# An antibody Fv against the Toprim domain of RecR

The surface this antibody covers lies on the Toprim domain of recombination protein RecR from Pelodictyon phaeoclathratiforme, and it has two parts. One is a stretch of short helical turns and loop, offering a proline, a leucine, aspartates and accessible backbone. The other is a largely hydrophobic helix face beside it.

Target sequence: SVICVVESPVDMLAFEKTGHYKGLYHVLHGVISPLDGIGPDDIKVRELLLRFTMPQSPAVREVVLALNPTIEGETTALYLSKLLKPLGIHVTKIARGIP

Starting Fv: VH: QVQLQQSGPRLVRPSQTLSLTCAISGDSITSNNPQISWIRQSPSRGLEWLGRTLIWGVPMNDYAVSVKSRITVNPDTSRNQFTLQLNSVTPEDTALYYCARESRIRRGGGKRYEFYWGQGTLVTVSS VL: QSALTQPASVSGSPGQSITISCTGTSSDVGKRNRVNWYQQHPDKAPKVLLYEVSKRPSGVSSRFSGSKSGNTASLTISGLQAEDQADYHCSSYLNSLNLVFGGGTKLTVL

The predicted pose of the binder on its target:
Amino acid sequence: SVICVVESPVDMLAFEKTGHYKGLYHVLHGVISPLDGIGPDDIKVRELLLRFTMPQSPAVREVVLALNPTIEGETTALYLSKLLKPLGIHVTKIARGIP
Amino acid sequence: QVQLQQSGPRLVRPSQTLSLTCAISGDSITSNNPQISWIRQSPSRGLEWLGRTLIWGVPMNDYAVSVKSRITVNPDTSRNQFTLQLNSVTPEDTALYYCARESRIRRGGGKRYEFYWGQGTLVTVSS
Amino acid sequence: QSALTQPASVSGSPGQSITISCTGTSSDVGKRNRVNWYQQHPDKAPKVLLYEVSKRPSGVSSRFSGSKSGNTASLTISGLQAEDQADYHCSSYLNSLNLVFGGGTKLTVL
């Protein structure tokens, strides 16, 4: 199965309203921001990683990054890609204008 | 009190690699989500940001377009230091080089902004 | 050439107020409130005076204030003192993650 990663609950609801996605969500409750000194430990990144250690049927091996097209969203997407791809997780980034 | 101590050679020949070290005392290079920058200063260009390094579990580097093909910043958490490498230098790389640490501290419910600079290392690139 | 434009020099007499400008574009200074100001005395490293346009770090005198209008940020030094004679720099972010600096301004106290 697939986990769609969003920044906030509002973003999750907006994505859900499209009606085209039926998978799981993970809400980070923030973004990485070098300008504000907000790092991965200040948002729900650890909790995302824990979801890959739990047995599921089918196993979760794909993540869709549905972050906002801001400097902070791009930074967070890059960070998560660097973190998850070495773990064998397929990472897809949704660009502006969500497909 | 956080202090940044710089070291490295003062003279480098063209085409060689410039290597500088920035050692940090008074705090860990991983504490308070710091942003470590390298900045250089010359009479013709003033202050010029070269790059930024974040050590937040996974290293994240961001480099100025003007140098990104030649620059690498390597953190060493065990020695609490950063090393700048700039490859294929020319006389136009002659400058006073600084490292700097920026952080926002949210301890004790308060917010504090810190931005500390090293003392600088003058590097001359010539034959 | 620097990405942000500052006057090369300004001067003032003790007790007066002076203002140093830092002009960028709608993609940097004009886009977000992330302008810093730095003071640099001869043979010393720069020291941050203001961050986020107008905020003062601990230990910086209230004589230093900042503002921004459109694509131009301003540093104002009131009650000018001999010790204020220094170079002043501004910085901002481009429409990328890159940090850019102004060309610097030499302040002379007459």

The structures here are predicted and the binding outcomes are computed from them, so nothing is measured. Binder residues carry HC or LC for the heavy or light chain, and unlabelled residues are the target's. Numbering is sequential along each chain, with no antibody scheme applied.

In the starting model, HC Val58 and HC Met60 of CDR-H2 lie against the helix around Tyr79, while HC Trp56 reaches across to the stretch from Ile32 to Pro40. Light-chain side chains gather around Leu35, and LC Arg34 forms a salt bridge with Asp36. HC Asn33 hydrogen-bonds to Asp42 and the Gly37 backbone.

## Around Pro34 and Leu35

The predicted effect of the first candidate, HC L54F/R104T/Y113F, is stronger binding. HC Phe54 rests on Pro34 as the leucine does. HC Thr104 keeps the arginine's hydrogen bond to the Leu35 backbone and its contact with Asp36, and adds Gly37, which HC Arg106 now meets too. HC position 113 has no steady target contact with either ring. Meanwhile HC Trp56 trades Ile38, Gly39 and its backbone hydrogen bond to Tyr79 for packing against Thr75 and Tyr79. An aromatic face suits proline, and a compact threonine may fit this turn better, but no single substitution can take the credit. All three enter the working design.

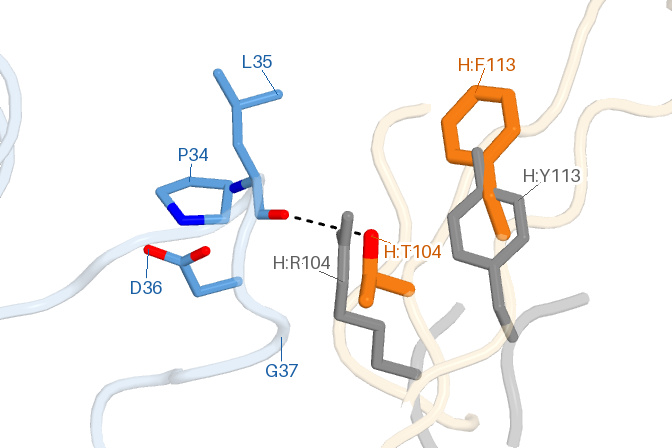
HC R104T and HC Y113F with target Pro34, Leu35, Asp36 and Gly37, showing old side chains in gray, new ones in orange and target residues in blue. These views use one predicted model apiece and draw its polar contacts as dashes; the discussion ignores those that don't recur across predictions.

Once LC S96G is introduced, the Fv is predicted to become a tighter binder. The serine has no steady contact, and the glycine only grazes Leu35 and Ile71, but LC Arg32 gains a salt bridge to Glu72. The benefit is probably indirect: glycine's small size and backbone freedom may let the light-chain loops settle against the helix. This substitution is carried forward too.

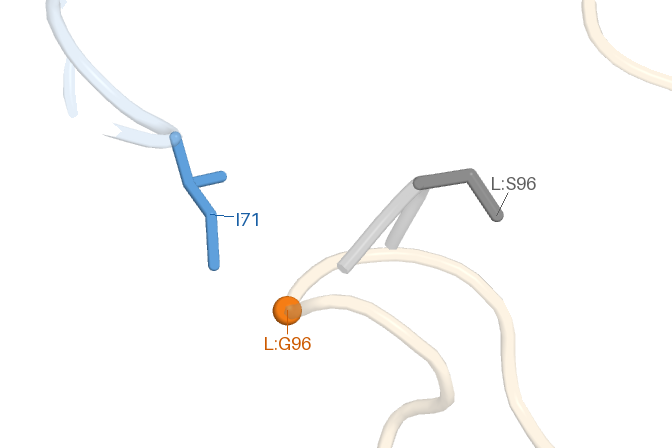
LC S96G beside target Ile71, with the old binder laid onto the new pose.

## The helix face around Tyr79

Swapping in HC V58L and LC R34H/L97I is expected to leave a far weaker binder. HC Leu58 covers Tyr79, Lys82 and Leu83 as the valine does, and LC Ile97 meets Ile71, whereas the working design's leucine sits on Pro34. LC His34 still touches Leu35, but gives up the hydrogen bond to its backbone and reduces the Asp36 salt bridge to a hydrogen bond. HC Pro59 and HC Thr104 also lose their hydrogen bonds. A shorter, mostly neutral histidine is a plausible culprit, though it is not tested alone. The candidate is dropped.

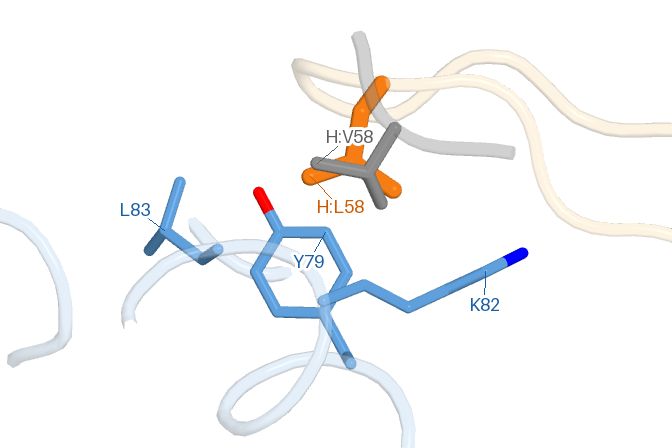
HC V58L with target Tyr79, Lys82 and Leu83.

Checked in silico, HC M60L looks like a large downgrade and is not kept. Leucine retains the methionine's contacts with Leu78 and Tyr79 and takes over Lys82 from HC Val58, while HC Trp56 regains its backbone hydrogen bond to Tyr79. These contacts do not explain the loss. Perhaps flexible, unbranched methionine lies along the helix in a way that leucine cannot.

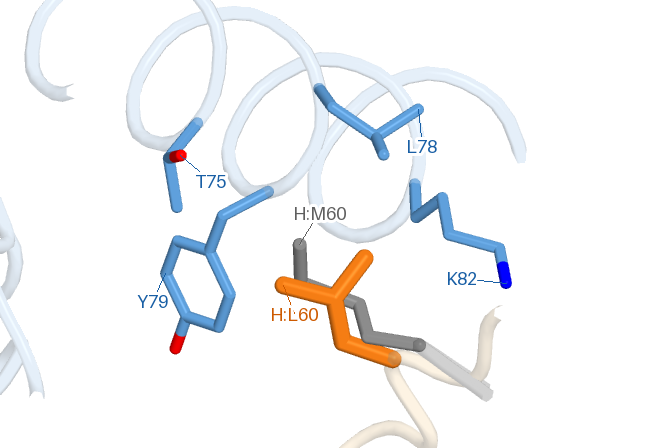
HC M60L with target Thr75, Leu78, Tyr79 and Lys82.

If HC M60N is introduced, the computed verdict is severe impairment. Asparagine lets go of Leu78 and only brushes Tyr79 and Lys82, and the hydrogen bond from the HC Pro59 backbone to Lys82 disappears. A short polar amide is presumably poor cover for this hydrophobic patch, and it branches at the same carbon as leucine. Methionine stays.

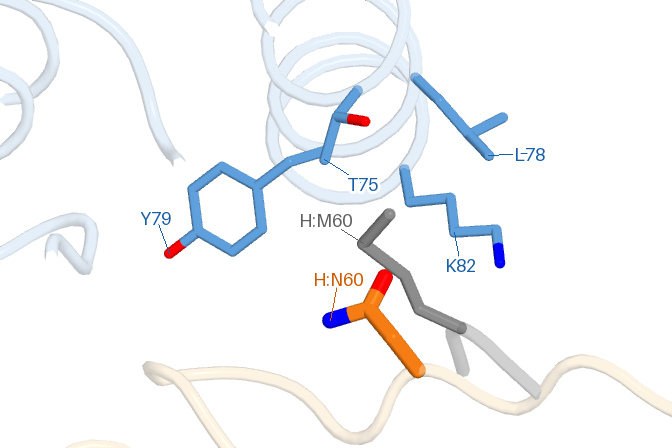
HC M60N with target Thr75, Leu78, Tyr79 and Lys82.

Engineered into the working design, HC M60L with LC R32K/L97N greatly loosens predicted binding. HC Leu60 again adds Lys82 to its contacts, LC Lys32 preserves the Glu72 salt bridge, and LC position 97 moves from Pro34 to Ile71. HC Trp56 exchanges its packing against Tyr79 for a backbone hydrogen bond. Since HC M60L is costly by itself, this rejected candidate says little about the light-chain pair.

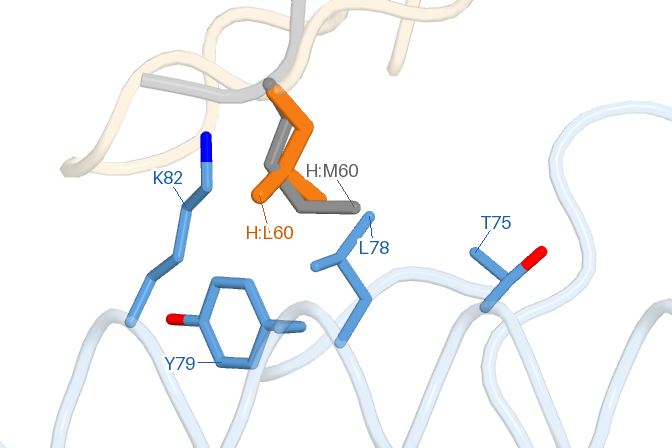
The HC M60L substitution of this candidate, beside target Thr75, Leu78, Tyr79 and Lys82.

The expected effect of HC W56Y/M60L with LC N95D is much weaker binding. HC Tyr56 keeps Ile32, Pro40 and Tyr79, adding Gly39 and a backbone hydrogen bond to Tyr79, but the smaller ring misses Pro34. HC Leu60 behaves as before, HC Val58 loses Leu83, and LC Asp95 lacks the asparagine's faint contact with Ile71. HC M60L could account for the result, so the tyrosine cannot be judged separately. None of the three is retained.

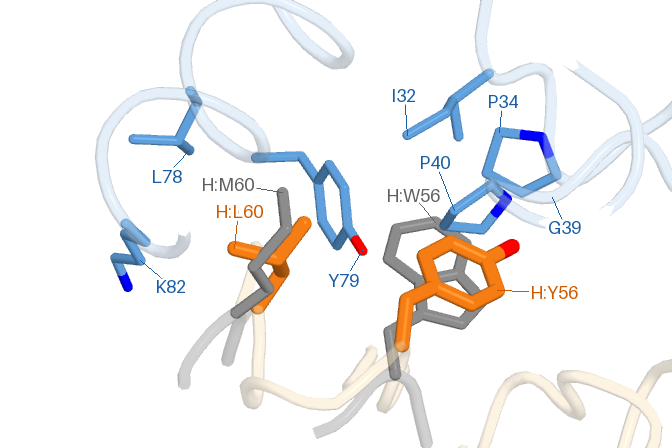
HC W56Y/M60L with target Ile32, Pro34, Gly39, Pro40, Leu78, Tyr79 and Lys82.

## The Asp36 turn and the Ile71 edge

Once HC Q35F/K111R and LC N95V are introduced, the modelled Fv becomes a far weaker binder. Locally little is lost: HC Phe35 adds Leu35 to the glutamine's Pro34 contact, HC Arg111 keeps the lysine's salt bridge to Asp36, and LC Val95 skims Glu74 instead of Ile71. Farther away, HC Val58 loses Tyr79 and Leu83, HC Pro59 loses its hydrogen bond, and LC Glu52 comes close to the like-charged Asp36. The bulky phenylalanine may shift the whole Fv, although its effect is not isolated. The working design is unchanged.

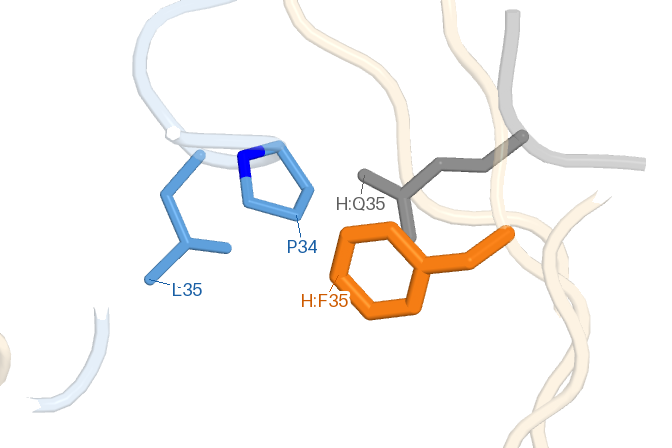
HC Q35F with target Pro34 and Leu35.

Swapping in HC P59G/R106E and LC Y93V is predicted to leave a much poorer binder. The complex cannot be placed reliably, so only the old contacts offer clues. HC Pro59 bonds through its backbone to Lys82, HC Arg106 lies over Asp36, Gly37 and Ile38, and LC Tyr93 leans on Leu35. Glycine could slacken CDR-H2, glutamate could repel Asp36, and valine could fall short of Leu35. All three are discarded.

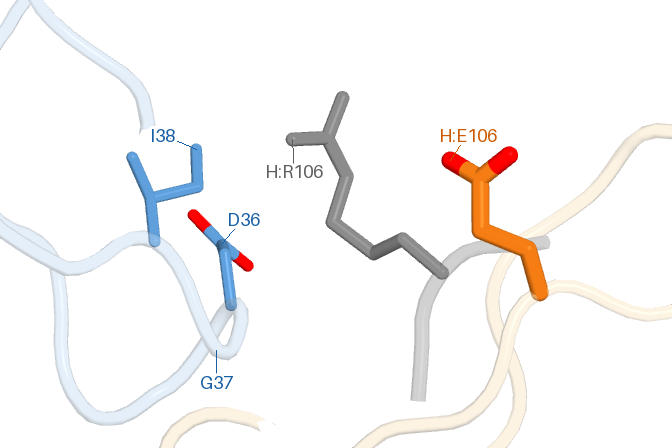
HC R106E with target Asp36, Gly37 and Ile38.

Checked computationally on its own, LC L97N looks like a downgrade. Asparagine sits against Pro34 just as leucine does, so the contacts give no explanation. A nonpolar side chain is probably the better partner for the proline ring, and the leucine remains.

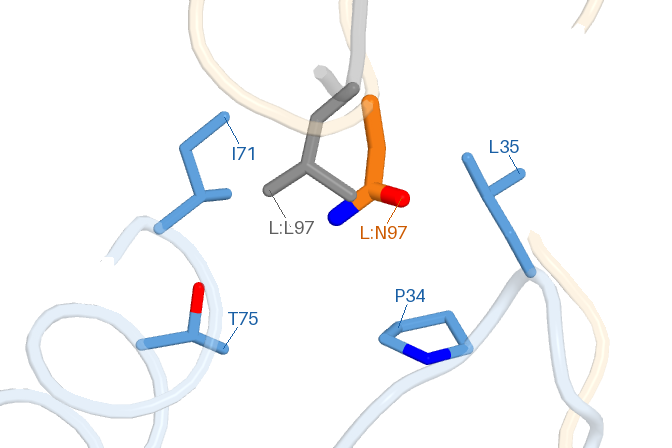
LC L97N with target Pro34, Leu35, Ile71 and Thr75.

If HC N33S and LC K31R/R34S are introduced, the predicted verdict is a large impairment, with no trustworthy model of the complex. In the working design, HC Asn33 bonds to Gly37 and Asp42, LC Lys31 rests on Ile71, and LC Arg34 holds both Leu35 and Asp36. Serine may be too short at either site, and it cannot form a salt bridge, but the blame cannot be divided. The candidate is set aside.

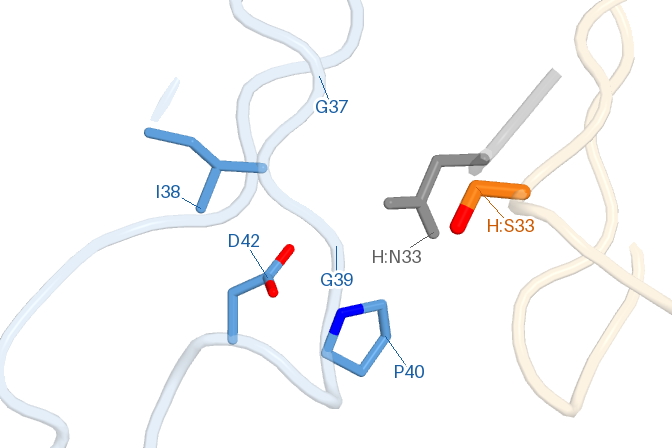
HC N33S with target Gly37, Ile38, Gly39, Pro40 and Asp42.

Built into the working design, LC N95D roughly preserves computed binding. Both asparagine and aspartate only graze Ile71, which suggests a peripheral position able to accept a charge. It also makes this substitution an unlikely cause of the earlier loss alongside HC W56Y/M60L. With no clear gain, it is not adopted.

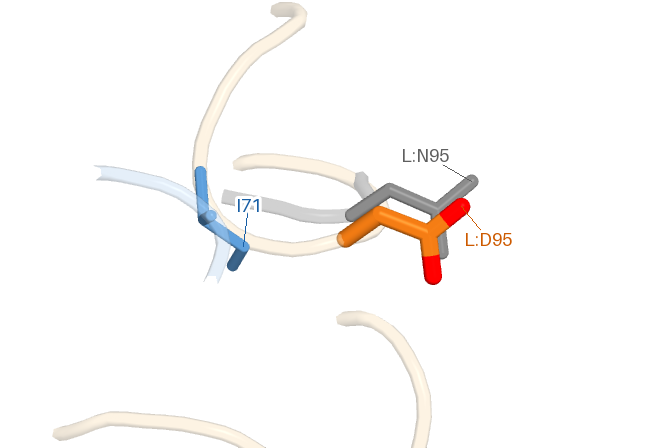
LC N95D beside target Ile71.

## CDR-H3 over Gly37

The expected effect of HC T104I with LC R32Q/L97N is that binding gets far weaker. Isoleucine keeps threonine's packing against Asp36 and Gly37, but it has no hydroxyl, and the hydrogen bond to the Leu35 backbone is gone. HC Arg106 loses Gly37 and Ile38, neutral LC Gln32 gives up Glu72, and LC Asn97 shifts to Ile71. The missing polar interactions may add to the cost already seen for LC L97N. Nothing is carried forward.

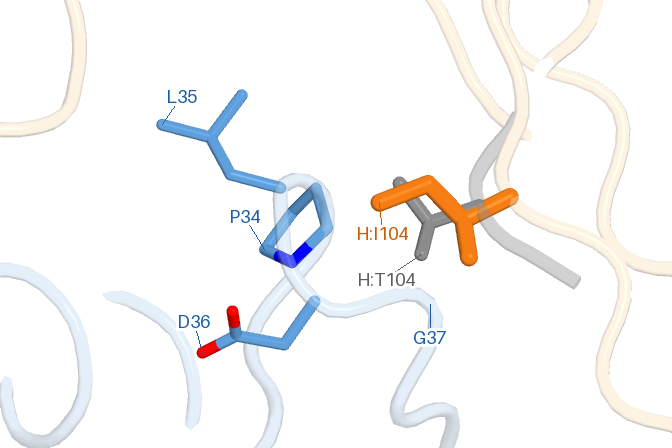
HC T104I with target Pro34, Leu35, Asp36 and Gly37.

Once HC M60L/R106K/K111R is introduced, the Fv is predicted to bind much more weakly. HC Lys106 only skims the turn that the arginine covers, and HC Arg111 touches Asp36 without a salt bridge this time. HC Leu60 again reaches Lys82, and HC Val58 loses Leu83. Keeping a charge need not keep its contacts, though HC M60L alone could explain why this candidate is rejected.

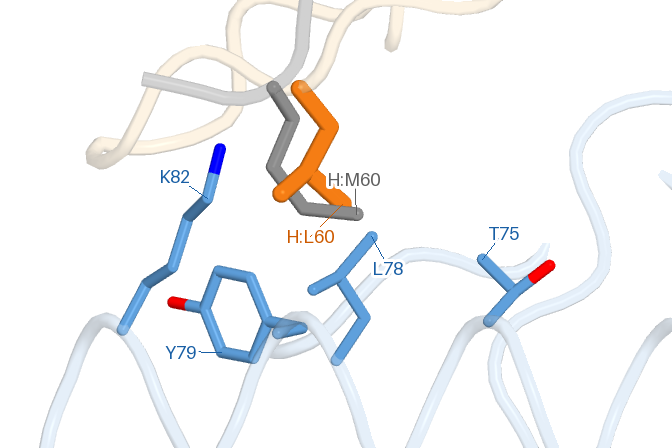
HC M60L in this candidate, with target Thr75, Leu78, Tyr79 and Lys82.

Swapping in HC T104S is expected to leave a far weaker binder, so threonine stays. Serine keeps the hydrogen bond to the Leu35 backbone and the Asp36 contact, but loses Gly37. HC Arg106 again comes off Gly37 and Ile38, and HC Pro59 loses its bond to Lys82. Only a methyl group has been removed, which suggests that it both packs against the turn and helps position CDR-H3.

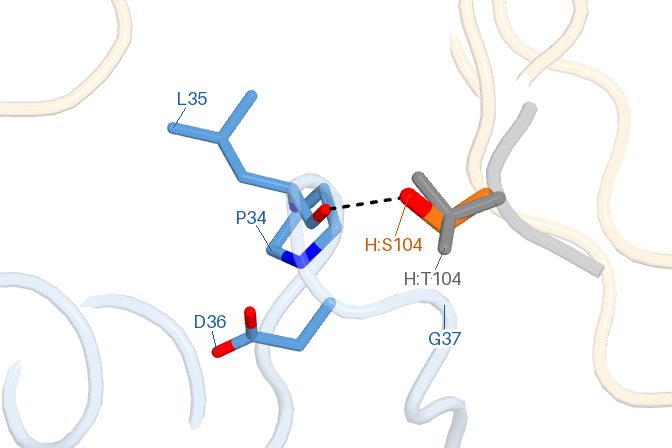
HC T104S with target Pro34, Leu35, Asp36 and Gly37.

## The interface as a whole

The best design carries HC L54F/R104T/Y113F and LC S96G. It is predicted to bind far better than the starting Fv, with moderate confidence in the modelled interface.

Final Fv: VH: QVQLQQSGPRLVRPSQTLSLTCAISGDSITSNNPQISWIRQSPSRGLEWLGRTFIWGVPMNDYAVSVKSRITVNPDTSRNQFTLQLNSVTPEDTALYYCARESTIRRGGGKRFEFYWGQGTLVTVSS VL: QSALTQPASVSGSPGQSITISCTGTSSDVGKRNRVNWYQQHPDKAPKVLLYEVSKRPSGVSSRFSGSKSGNTASLTISGLQAEDQADYHCSSYLNGLNLVFGGGTKLTVL

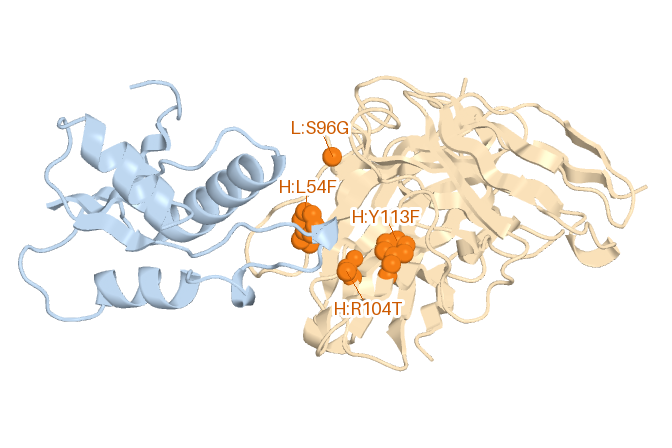
The final complex, with the target in pale blue, the binder in pale orange and side chains that differ from the start as orange spheres.

At the turn from Pro34 to Gly37, the predictions favor close packing combined with hydrogen bonds to the target backbone. Threonine at HC 104 supplies both. Basic side chains surround Asp36, namely LC Arg34, HC Lys111 and HC Arg106, while HC Asn33 reaches Gly37 and Asp42, although these positions are varied only in combinations. Pro34 and Leu35 take aromatic or aliphatic cover from HC Phe54, HC Trp56, LC Tyr93 and LC Leu97.

On the helix, the predictions favor methionine at HC 60 against Leu78 and Tyr79, with HC Val58 and HC Pro59 alongside. They also favor glycine at LC 96, which comes with a salt bridge from LC Arg32 to Glu72. LC 95 tolerates aspartate.

The clearest things to avoid in these models are leucine or asparagine at HC 60, serine at HC 104 and, less severely, asparagine at LC 97. Removing positive charge near Asp36 also looks risky. Even a conservative substitution can carry a large predicted cost on this surface, where side-chain shape appears to matter as much as chemical class.